The binding site on this target is crowded with aromatic rings and edged with charge. Trp35, Trp38, Trp40, Tyr50, Trp92 and Tyr108 offer broad, greasy faces, while the loops around them carry acids (Asp9, Glu11, Glu12, Asp32) and bases (Arg15, Arg111). A binder has to cover the rings with side chains of the right size, yet also answer the charges and the exposed backbone of the loops. The target is an SH3 domain-containing protein from Roseibacillus persicicus, and the chain used here may be one domain of it. SH3 domains are best known for gripping proline-rich peptides.

Target sequence: MKKLTANADYEELDRNPLNLQLGQKVTVGEEDTTWPEWIWCQTDNGLSGYVPKNYLDLENSPQATVTNEFDGTILKVSKGEVIESEFELGGWHWCHDDEGKKGWLPNYLFRHALAE

The binder is an 88-residue minibinder of three helices. Helices 1 and 2 supply most of its contacts, and helix 3 adds a few near the target's Trp35.

Starting design: QKLSKEEFKSLLKRWRKQITDLVEIAGDDEEEIKEELKQVMIIYGRELNSFGPDSELKRKFHPLFKELVENNIPVDEFFDELKKLVEQ

A model of the two together, with the target as the first chain:
């Protein structure tokens, strides 16, 4: 666990977070060399978004099988707030706030600002 | 699930603030800005789920955001183009 301080407010307006269960079948889009760690993913209930490729078995693309449970919940944070990070994956931290809520926060929030 | 025009305009305001904060935090580090923009694409793609599964907007968003990540258009031009998509 690592304590991080947010350098900006962050909030996502997400009514339906993309959650994937182990063994779930999904459809993936084409790979993109601009962000090779991510792939567009669509579930059979119509939700879509980018998912880390290492959470998917892509041998039968465009059909893929989920190999790791993925919780797509995003935390809300205010500038100056301290949160605890469990681990980092693909430029995001999986975090706990002081109320015990869990979710992702992007790395840029925790960078040291220039001249400070 | 489908967002109103007013809800989408609020979403774009929040995205602009987040990208502005990202750029300010990264400063003059162009490689870092490019890398951080790739990370927020995941959020914006997920937030577009709020338009439903067959949104024309989702299809037009991806190539436009890719141009921003690759630094082929400036932030202001990116948001001007997104605003046009809303106004269709």
């Amino acid at each position: 666990m690592k304590k991080l301080t947010a350098n900006a407010d962050y909030e996502e307006l997400d009514r339906n977070p993309l959650n994937l269960q182990l063994g779930q079948k999904v459809t993936v889009g084409e790979e993109d060399t601009t962000w090779p760690e991510w792939i567009w993913c669509q579930t059979d209930n119509g939700l879509s978004g980018y998912v880390p490729k290492n959470y998917l078995d892509l041998e039968n693309s465009p059909q893929a099988t989920v190999t790791n449970e993925f919780d797509g919940t995003i935390l809300k944070v205010s500038k100056g707030e301290v949160i605890e990070s469990e681990f980092e994956l693909g430029g995001w931290h999986w975090c706990h706030d002081d109320e015990g809520k869990k979710g992702w926060l992007p790395n840029y929030l925790f960078r040291h600002a220039l001249a400070e | 699930q489908k967002l109103s025009k007013e809800e989408f305009k609020s979403l774009l305001k929040r995205w602009r603030k987040q990208i502005t904060d990202l750029v300010e935090i990264a400063g003059d580090d162009e490689e870092e800005i490019k890398e951080e923009l790739k990370q927020v694409m995941i959020i914006y793609g997920r937030e577009l789920n709020s338009f439903g599964p067959d949104s024309e907007l989702k299809r037009k968003f991806h190539p436009l955001f890719k141009e921003l990540v690759e630094n082929n258009i400036p932030v202001d031009e990116f948001f001007d183009e997104l605003k046009k998509l809303v106004e269709q």

The structures and the effects below all come from a structure prediction model's view of the interface; no experiment has confirmed any of them. Each variant is built on the incumbent, the best design so far, and replaces it only if predicted binding improves.

## Asp21 and Asp29

This variant puts histidine in place of Asp21, on helix 1, and proline in place of Asp29, in the loop before helix 2. Predicted binding is strongly reduced, and the incumbent stays. In the incumbent, Asp21 rests against the target's Ala8, while Asp29 only grazes Arg111. The model does not place either new side chain reliably. Both edits remove a negative charge, which may matter here, but the pair cannot show which one does the damage.

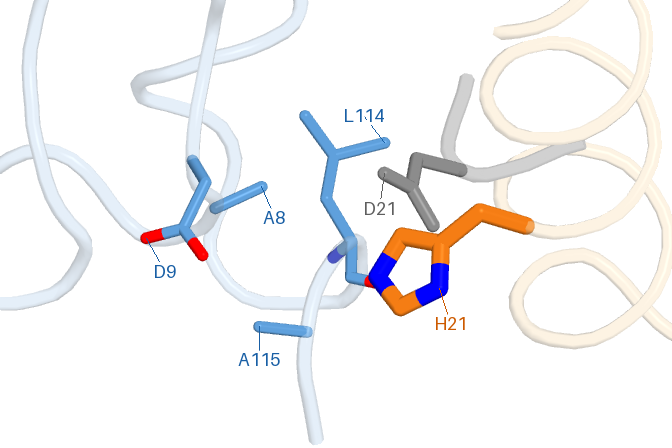
Histidine in place of Asp21, with the old side chain in gray, the new one in orange and the target's residues, including Ala8 and Asp9, in blue. Each close-up shows one of several predicted models, with close polar atoms joined by dashes; the text follows the consensus of the predictions, so the two can differ.

## Leu11 and Lys38

Here phenylalanine takes the place of Leu11 on helix 1, and isoleucine the place of Lys38 on helix 2. The pair is predicted to impair binding, so neither edit is kept. Oddly, contact grows: Phe11 settles on the target's Leu13, which Leu11 only brushes, and Ile38 lies against Trp35, where Lys38 has a glancing touch. The binder's Gln39 also gains a hydrogen bond to the backbone of Asn107. These contacts do not explain the loss.

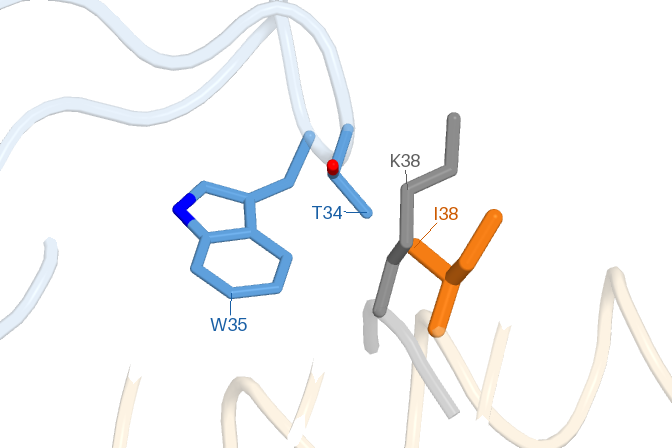
Isoleucine in place of Lys38, beside the target's Thr34 and Trp35.

## Glu32

The single edit is tryptophan in place of Glu32, on helix 2. It is predicted to be harmful, and the incumbent is unchanged. Glu32 lies along the target's Arg111 and forms a salt bridge with it. Tryptophan's position is not predicted with confidence, but it carries no charge to pair with the arginine, and that is the likely cost.

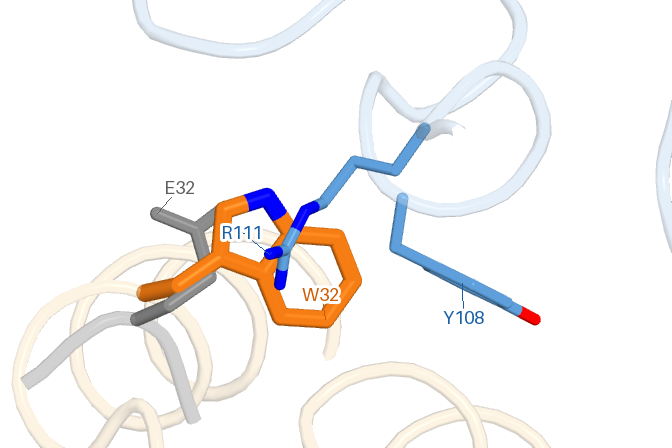
Tryptophan in place of Glu32, laid onto the earlier design's pose, with the target's Tyr108 and Arg111.

## Leu22

Phenylalanine in place of Leu22, on helix 1, is the only edit. Predicted affinity decreases, and leucine remains. Leu22 sits against the ring of the target's Tyr108. Phenylalanine is also nonpolar, so greasiness alone is not the issue; its larger ring probably fits less well in the same space, although the model gives no dependable placement for it.

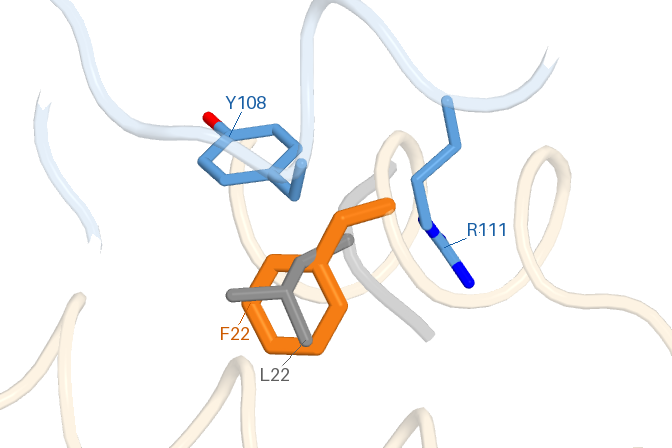
Phenylalanine in place of Leu22, near the target's Tyr108 and Arg111.

## Glu7, Gln39, Pro53 and Lys66

Four edits arrive together: tryptophan in place of Glu7 (helix 1), isoleucine in place of Gln39 (helix 2), histidine in place of Pro53 (a loop) and valine in place of Lys66 (helix 3). Together they are predicted to diminish binding, and all are dropped. Trp7 trades a salt bridge with the target's Arg15 for contact with Leu13. Ile39 still covers Gly91 and Trp92 but loses the backbone hydrogen bond to Trp92. Val66 gives up a salt bridge with Asp32, and position 53 has no lasting contact either way. Lost polar pairing may be to blame, though the share of each edit is unknown.

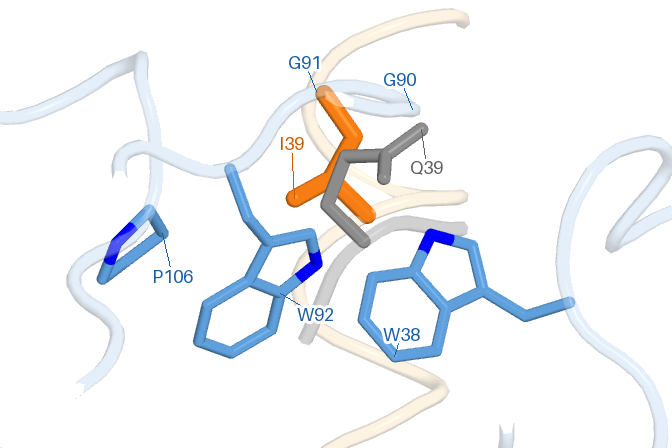
Isoleucine in place of Gln39, among the target's Trp38, Gly90, Gly91, Trp92 and Pro106.

## Leu22 again

Now glutamate stands in place of Leu22, alone. This is predicted to be very harmful, more so than phenylalanine, and the incumbent stays. The leucine's contact is with the target's Tyr108, and the new side chain has no trustworthy position. A charged group is a poor substitute for a greasy one against an aromatic ring, which probably accounts for the drop.

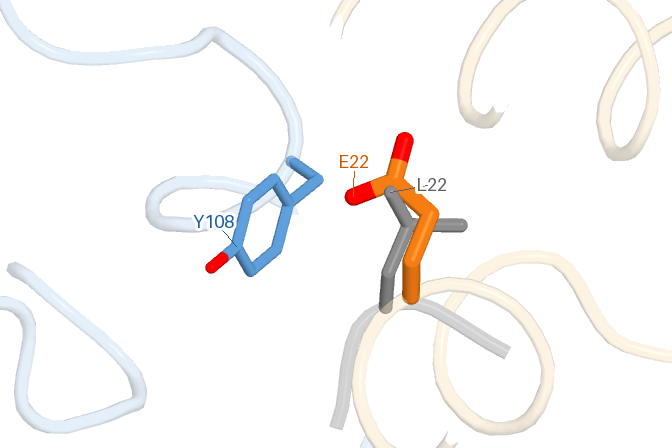
Glutamate in place of Leu22, facing the target's Tyr108.

## Ile42

Methionine in place of Ile42, in the middle of helix 2, leaves predicted binding unchanged, and the incumbent keeps its isoleucine. Ile42 lies between the target's Trp38 and Tyr50. Met42 holds both and reaches Trp92 as well, while the binder's Glu36 gains a salt bridge with Arg111. Both side chains are nonpolar and of similar bulk, which likely explains why the exchange is neutral; the extra contacts bring no predicted gain.

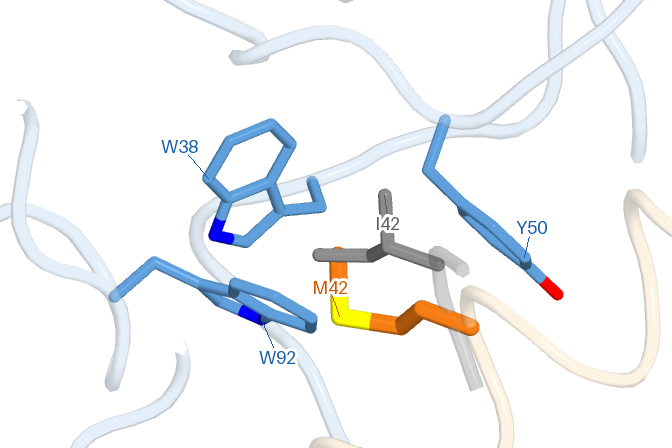
Methionine in place of Ile42, with the target's Trp38, Tyr50 and Trp92.

## Leu11 and Gln18

This variant has arginine in place of Leu11 and leucine in place of Gln18, both on helix 1. Predicted affinity decreases sharply, and neither edit is carried forward. Gln18 lies on the target's Tyr10 and hydrogen-bonds to the backbone of Glu11; Leu11 makes only slight contact with Leu13. Neither replacement is placed with confidence. Leucine's side chain cannot form the hydrogen bond that glutamine does, a plausible part of the loss, but Arg11 may contribute too.

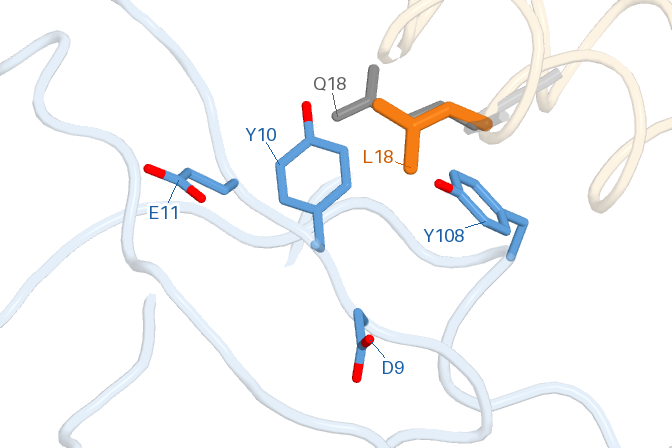
Leucine in place of Gln18, laid onto the earlier design's pose, with the target's Asp9, Tyr10, Glu11 and Tyr108.

## Glu32 and Glu47

Alanine replaces Glu32 and arginine replaces Glu47, both on helix 2. The pair is predicted to impair binding, and the incumbent holds. Glu47 is an ambiguous residue: it touches the target's Glu12 and Leu13 and hydrogen-bonds to the backbone of Leu13, yet its charge matches that of nearby Glu12. Arginine would reverse that charge, but its pose is unclear. Ala32 cannot keep the salt bridge with Arg111, and this may outweigh any benefit at position 47.

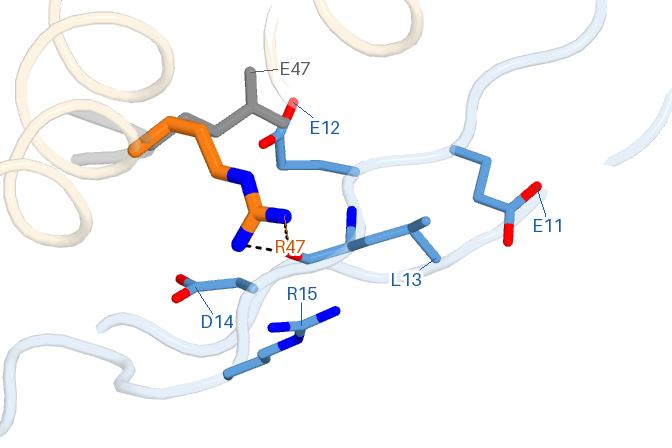
Arginine in place of Glu47, near the target's Glu11, Glu12, Leu13, Asp14 and Arg15.

## Glu7 alone

Lysine in place of Glu7, on helix 1, is predicted to be harmless, with no gain either, so glutamate stays. The edit reverses the charge and removes the salt bridge with the target's Arg15, and Lys7 finds no lasting contact. That bridge therefore seems to contribute little, perhaps because the residue lies at the edge of the interface.

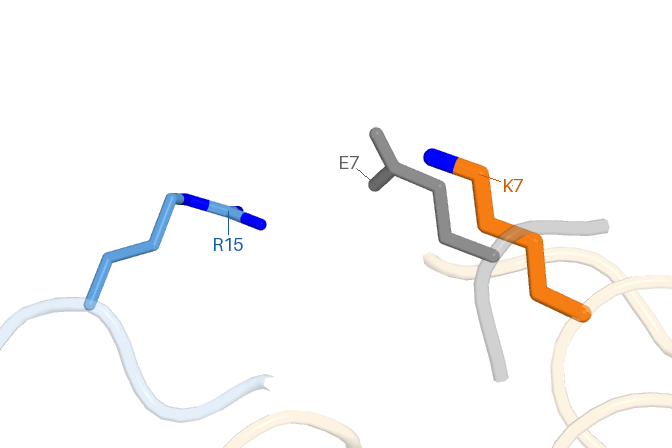
Lysine in place of Glu7, near the target's Arg15.

## Arg14, Gln39, Glu47 and His62

Four edits come at once: histidine in place of Arg14 (helix 1), tryptophan in place of Gln39 and isoleucine in place of Glu47 (both helix 2), and asparagine in place of His62 (helix 3). Predicted binding is reduced, and none is retained. The old side chains hydrogen-bond to the backbones of the target's Glu11 and Leu13 and to Tyr50, and Gln39 adds its own backbone bond to Trp92. The new ones are not reliably placed. Disturbing so many polar contacts together may be the problem, but no single edit can be blamed.

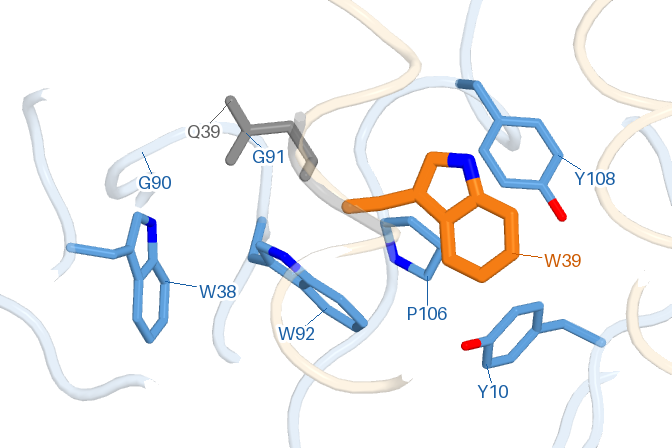
Tryptophan in place of Gln39, amid the target's Tyr10, Trp38, Gly90, Gly91, Trp92, Pro106 and Tyr108.

## Gln39, Gly45, Glu47 and Phe51

Helix 2 takes four edits: alanine in place of Gln39, threonine in place of Gly45, asparagine in place of Glu47 and tryptophan in place of Phe51. Together they are predicted to boost binding by a large margin, and this variant becomes the incumbent. Ala39 gives up contact with the target's Trp92 side but keeps Gly91 and the backbone hydrogen bond to Trp92. Thr45 now rests on Tyr50, where Gly45 merely grazed Trp40. Asn47 hydrogen-bonds to Glu12, and Trp51, like Phe51, has no lasting contact. Elsewhere, the binder's Trp15 gains a hydrogen bond to Glu12, and Glu36 reaches Asn107. Removing the like charge beside Glu12 probably helps, but the gain belongs to the group.

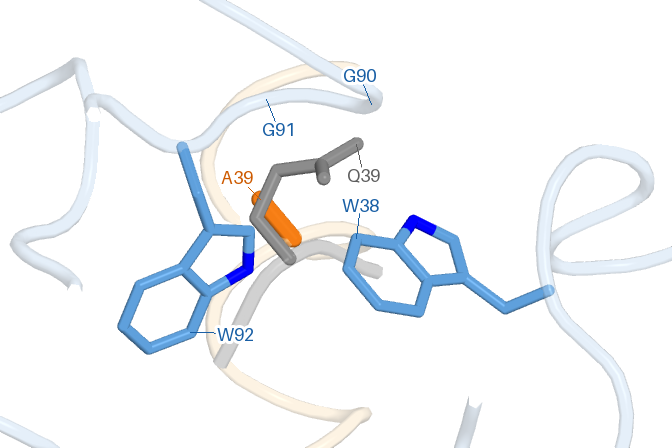
Alanine in place of Gln39, with the target's Trp38, Gly90, Gly91 and Trp92.

## Leu3, Glu36, Ala39 and Tyr44

On the new incumbent, isoleucine replaces Leu3 (the loop before helix 1), valine replaces Glu36, isoleucine replaces the newly installed Ala39, and arginine replaces Tyr44 (all three on helix 2). The set is predicted to be very harmful, and the incumbent stays. Leu3 covers the target's Leu13 and Arg15; Glu36 meets Asn107 and Tyr108 and hydrogen-bonds to the latter's backbone; Tyr44 hardly meets Glu12. With no reliable pose for the replacements, the contacts cannot say which edit costs most.

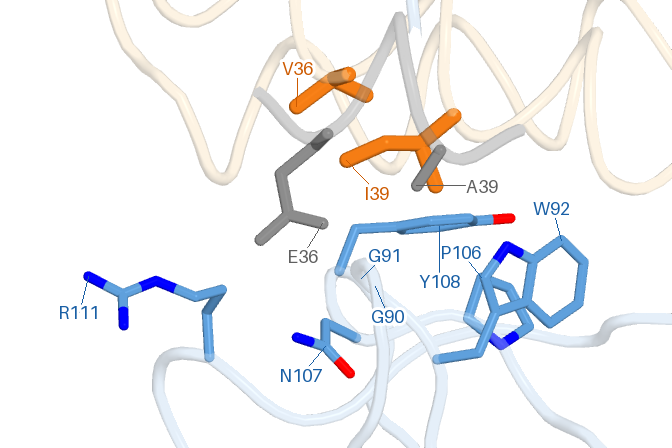
Isoleucine in place of Ala39 and valine in place of Glu36, laid onto the earlier design's pose, near the target's Gly91, Trp92, Asn107, Tyr108 and Arg111.

## Asp21 alone

Asparagine in place of Asp21 is the sole edit. Predicted binding is again strongly reduced, and aspartate remains. Asparagine is almost the same size, so the lost negative charge is the likelier cause, as it could be with histidine. Still, the only contact seen for Asp21 is with the target's Ala8, which has no charged side chain, so the contacts do not show what the charge is doing.

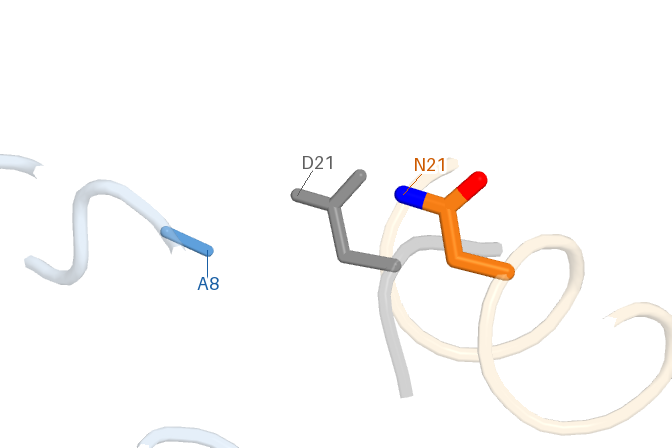
Asparagine in place of Asp21, beside the target's Ala8.

## Leu3, Glu7, Leu22 and Glu36

Valine replaces Leu3, alanine replaces Glu7, phenylalanine replaces Leu22, and aspartate replaces Glu36. The combination is predicted to impair binding severely, and it is set aside. None of the new side chains has a dependable position. Phenylalanine at position 22 is already predicted to be harmful by itself, probably through its size against the target's Tyr108, so it may well contribute here. The other three cannot be judged separately.

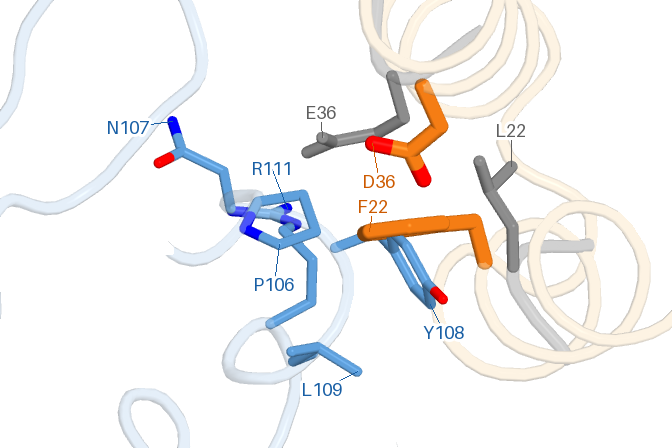
Aspartate in place of Glu36 and phenylalanine in place of Leu22, laid onto the earlier design's pose, with the target's Pro106, Asn107, Tyr108, Leu109 and Arg111.

## Met41

Glycine in place of Met41, on helix 2, is the only edit. It is predicted to be helpful, and it joins the incumbent. Met41 lies against the target's Trp35, and Gly41 scarcely meets it, so direct contact is lost. In return, the binder's Gln1 reaches Arg15 and forms a backbone hydrogen bond to Asn16, and Asn49 hydrogen-bonds to the backbone of Ser48 while leaving Trp40. Removing bulk may let the binder settle better, but the contacts only hint at this.

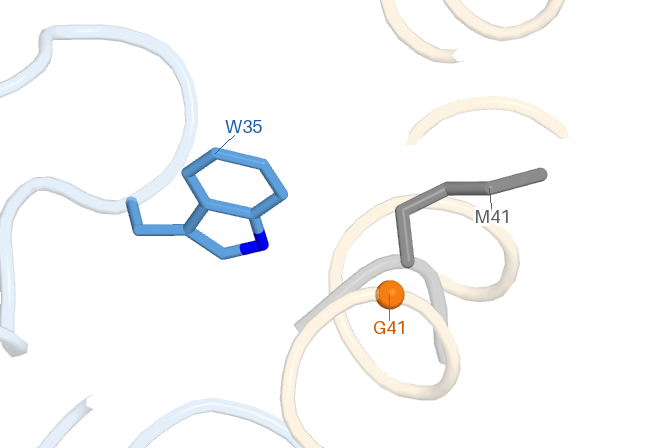
Glycine in place of Met41, next to the target's Trp35.

## Glu7, Ala26, His62 and Lys66

This variant carries proline in place of Glu7 and threonine in place of Ala26 (helix 1), with arginine in place of His62 and proline in place of Lys66 (helix 3). Predicted affinity decreases greatly, and the incumbent is kept. His62 lies on the target's Trp35 and Trp40, Lys66 pairs with Asp32 and touches Trp35, and Ala26 has no lasting contact. The new side chains are not confidently placed. Proline fits poorly inside helices, so the two prolines are plausible culprits, though unproven ones.

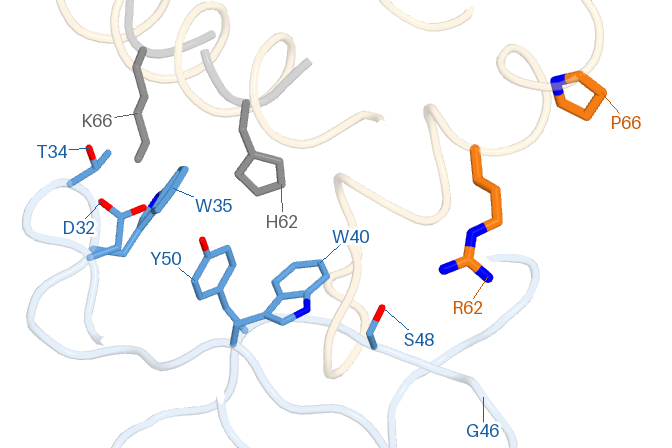
Arginine in place of His62 and proline in place of Lys66, laid onto the earlier design's pose, near the target's Asp32, Trp35, Trp40 and Tyr50.

## Asn49

Glutamine in place of Asn49, near the end of helix 2, leaves predicted binding about where it was, and asparagine stays. Asn49 touches the target's Ser48 and hydrogen-bonds to its side chain and backbone; Gln49 moves to Trp40 instead. Around it, Asn47 gains Leu13, Gln1 shifts its backbone hydrogen bond from Asn16 to Arg15, and Leu3 and Glu7 let go of Arg15. Both side chains are polar amides, and the gains and losses seem to cancel.

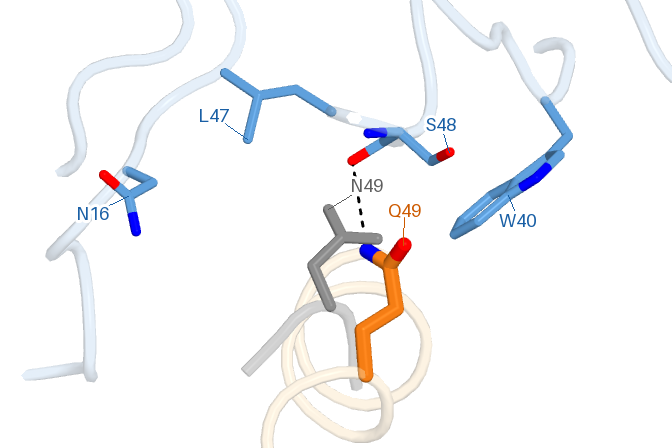
Glutamine in place of Asn49, with the target's Asn16, Trp40, Leu47 and Ser48.

## Glu36 and Arg46

Serine replaces Glu36 and glutamine replaces Arg46, both on helix 2. The pair is predicted to improve binding, and it becomes the incumbent. Ser36 gives up most of the contact with the target's Tyr108. Arg46 had a salt bridge with Asp14 and a hydrogen bond to the backbone of Gly72; Gln46 instead covers Trp40, Gly49 and Tyr50 and hydrogen-bonds to the backbone of Tyr50. Thr45 also reaches Trp35, Asn49 reaches Trp40, and His62 hydrogen-bonds to Asp32, while Gln1 and Arg14 lose some contacts. An uncharged polar side chain may suit this aromatic patch better, but the two edits are not separated.

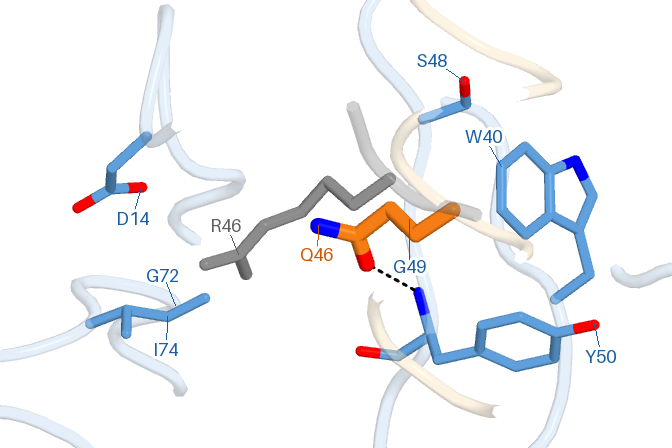
Glutamine in place of Arg46, near the target's Asp14, Trp40, Ser48, Gly49, Tyr50, Gly72 and Ile74.

## The final design

This last variant is the best of the run, with predicted binding much improved over the start. It differs by seven edits, all on helix 2: Ser36, Ala39, Gly41, Thr45, Gln46, Asn47 and Trp51. In its modelled interface, Trp51 now lies on the target's Leu13 and Arg15.

Final design: QKLSKEEFKSLLKRWRKQITDLVEIAGDDEEEIKESLKAVGIIYTQNLNSWGPDSELKRKFHPLFKELVENNIPVDEFFDELKKLVEQ

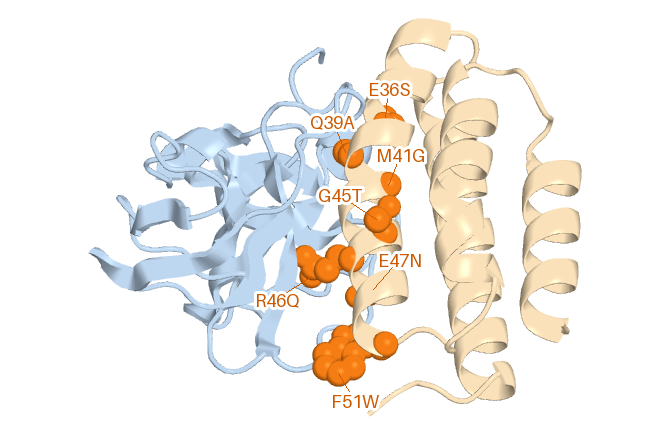
The whole final complex, with the target in pale blue, the binder in pale orange and the side chains that differ from the start as orange spheres.

## What this target wants from a binder

The predictions favor a firm anchor on helix 1. Position 21 should stay aspartate, since even asparagine alone is costly, and position 22 should stay leucine against the target's Tyr108, avoiding both a larger ring and a charge. On helix 2, position 32 favors an acid to pair with Arg111, and position 42 a medium-sized nonpolar side chain, isoleucine or methionine, among the aromatic rings.

The rest of helix 2 seems to reward modest size and fewer charges. Glycine at position 41 helps by itself. Alanine at 39, threonine at 45, asparagine at 47 and tryptophan at 51 are favored as a set, as are serine at 36 and glutamine at 46 as a pair; their separate worth is unknown. Isoleucine or tryptophan at 39, and arginine or isoleucine at 47, appear only in groups that fare worse, so they are doubtful rather than excluded.

Some positions are forgiving: glutamate and lysine are equivalent at 7, as are asparagine and glutamine at 49. Gln18, His62 and Lys66 are best left alone for now, because every group that changes them loses predicted binding. Above all, more contact is not always better here: some edits that add it bring no gain, and removing Met41's side chain is predicted to help.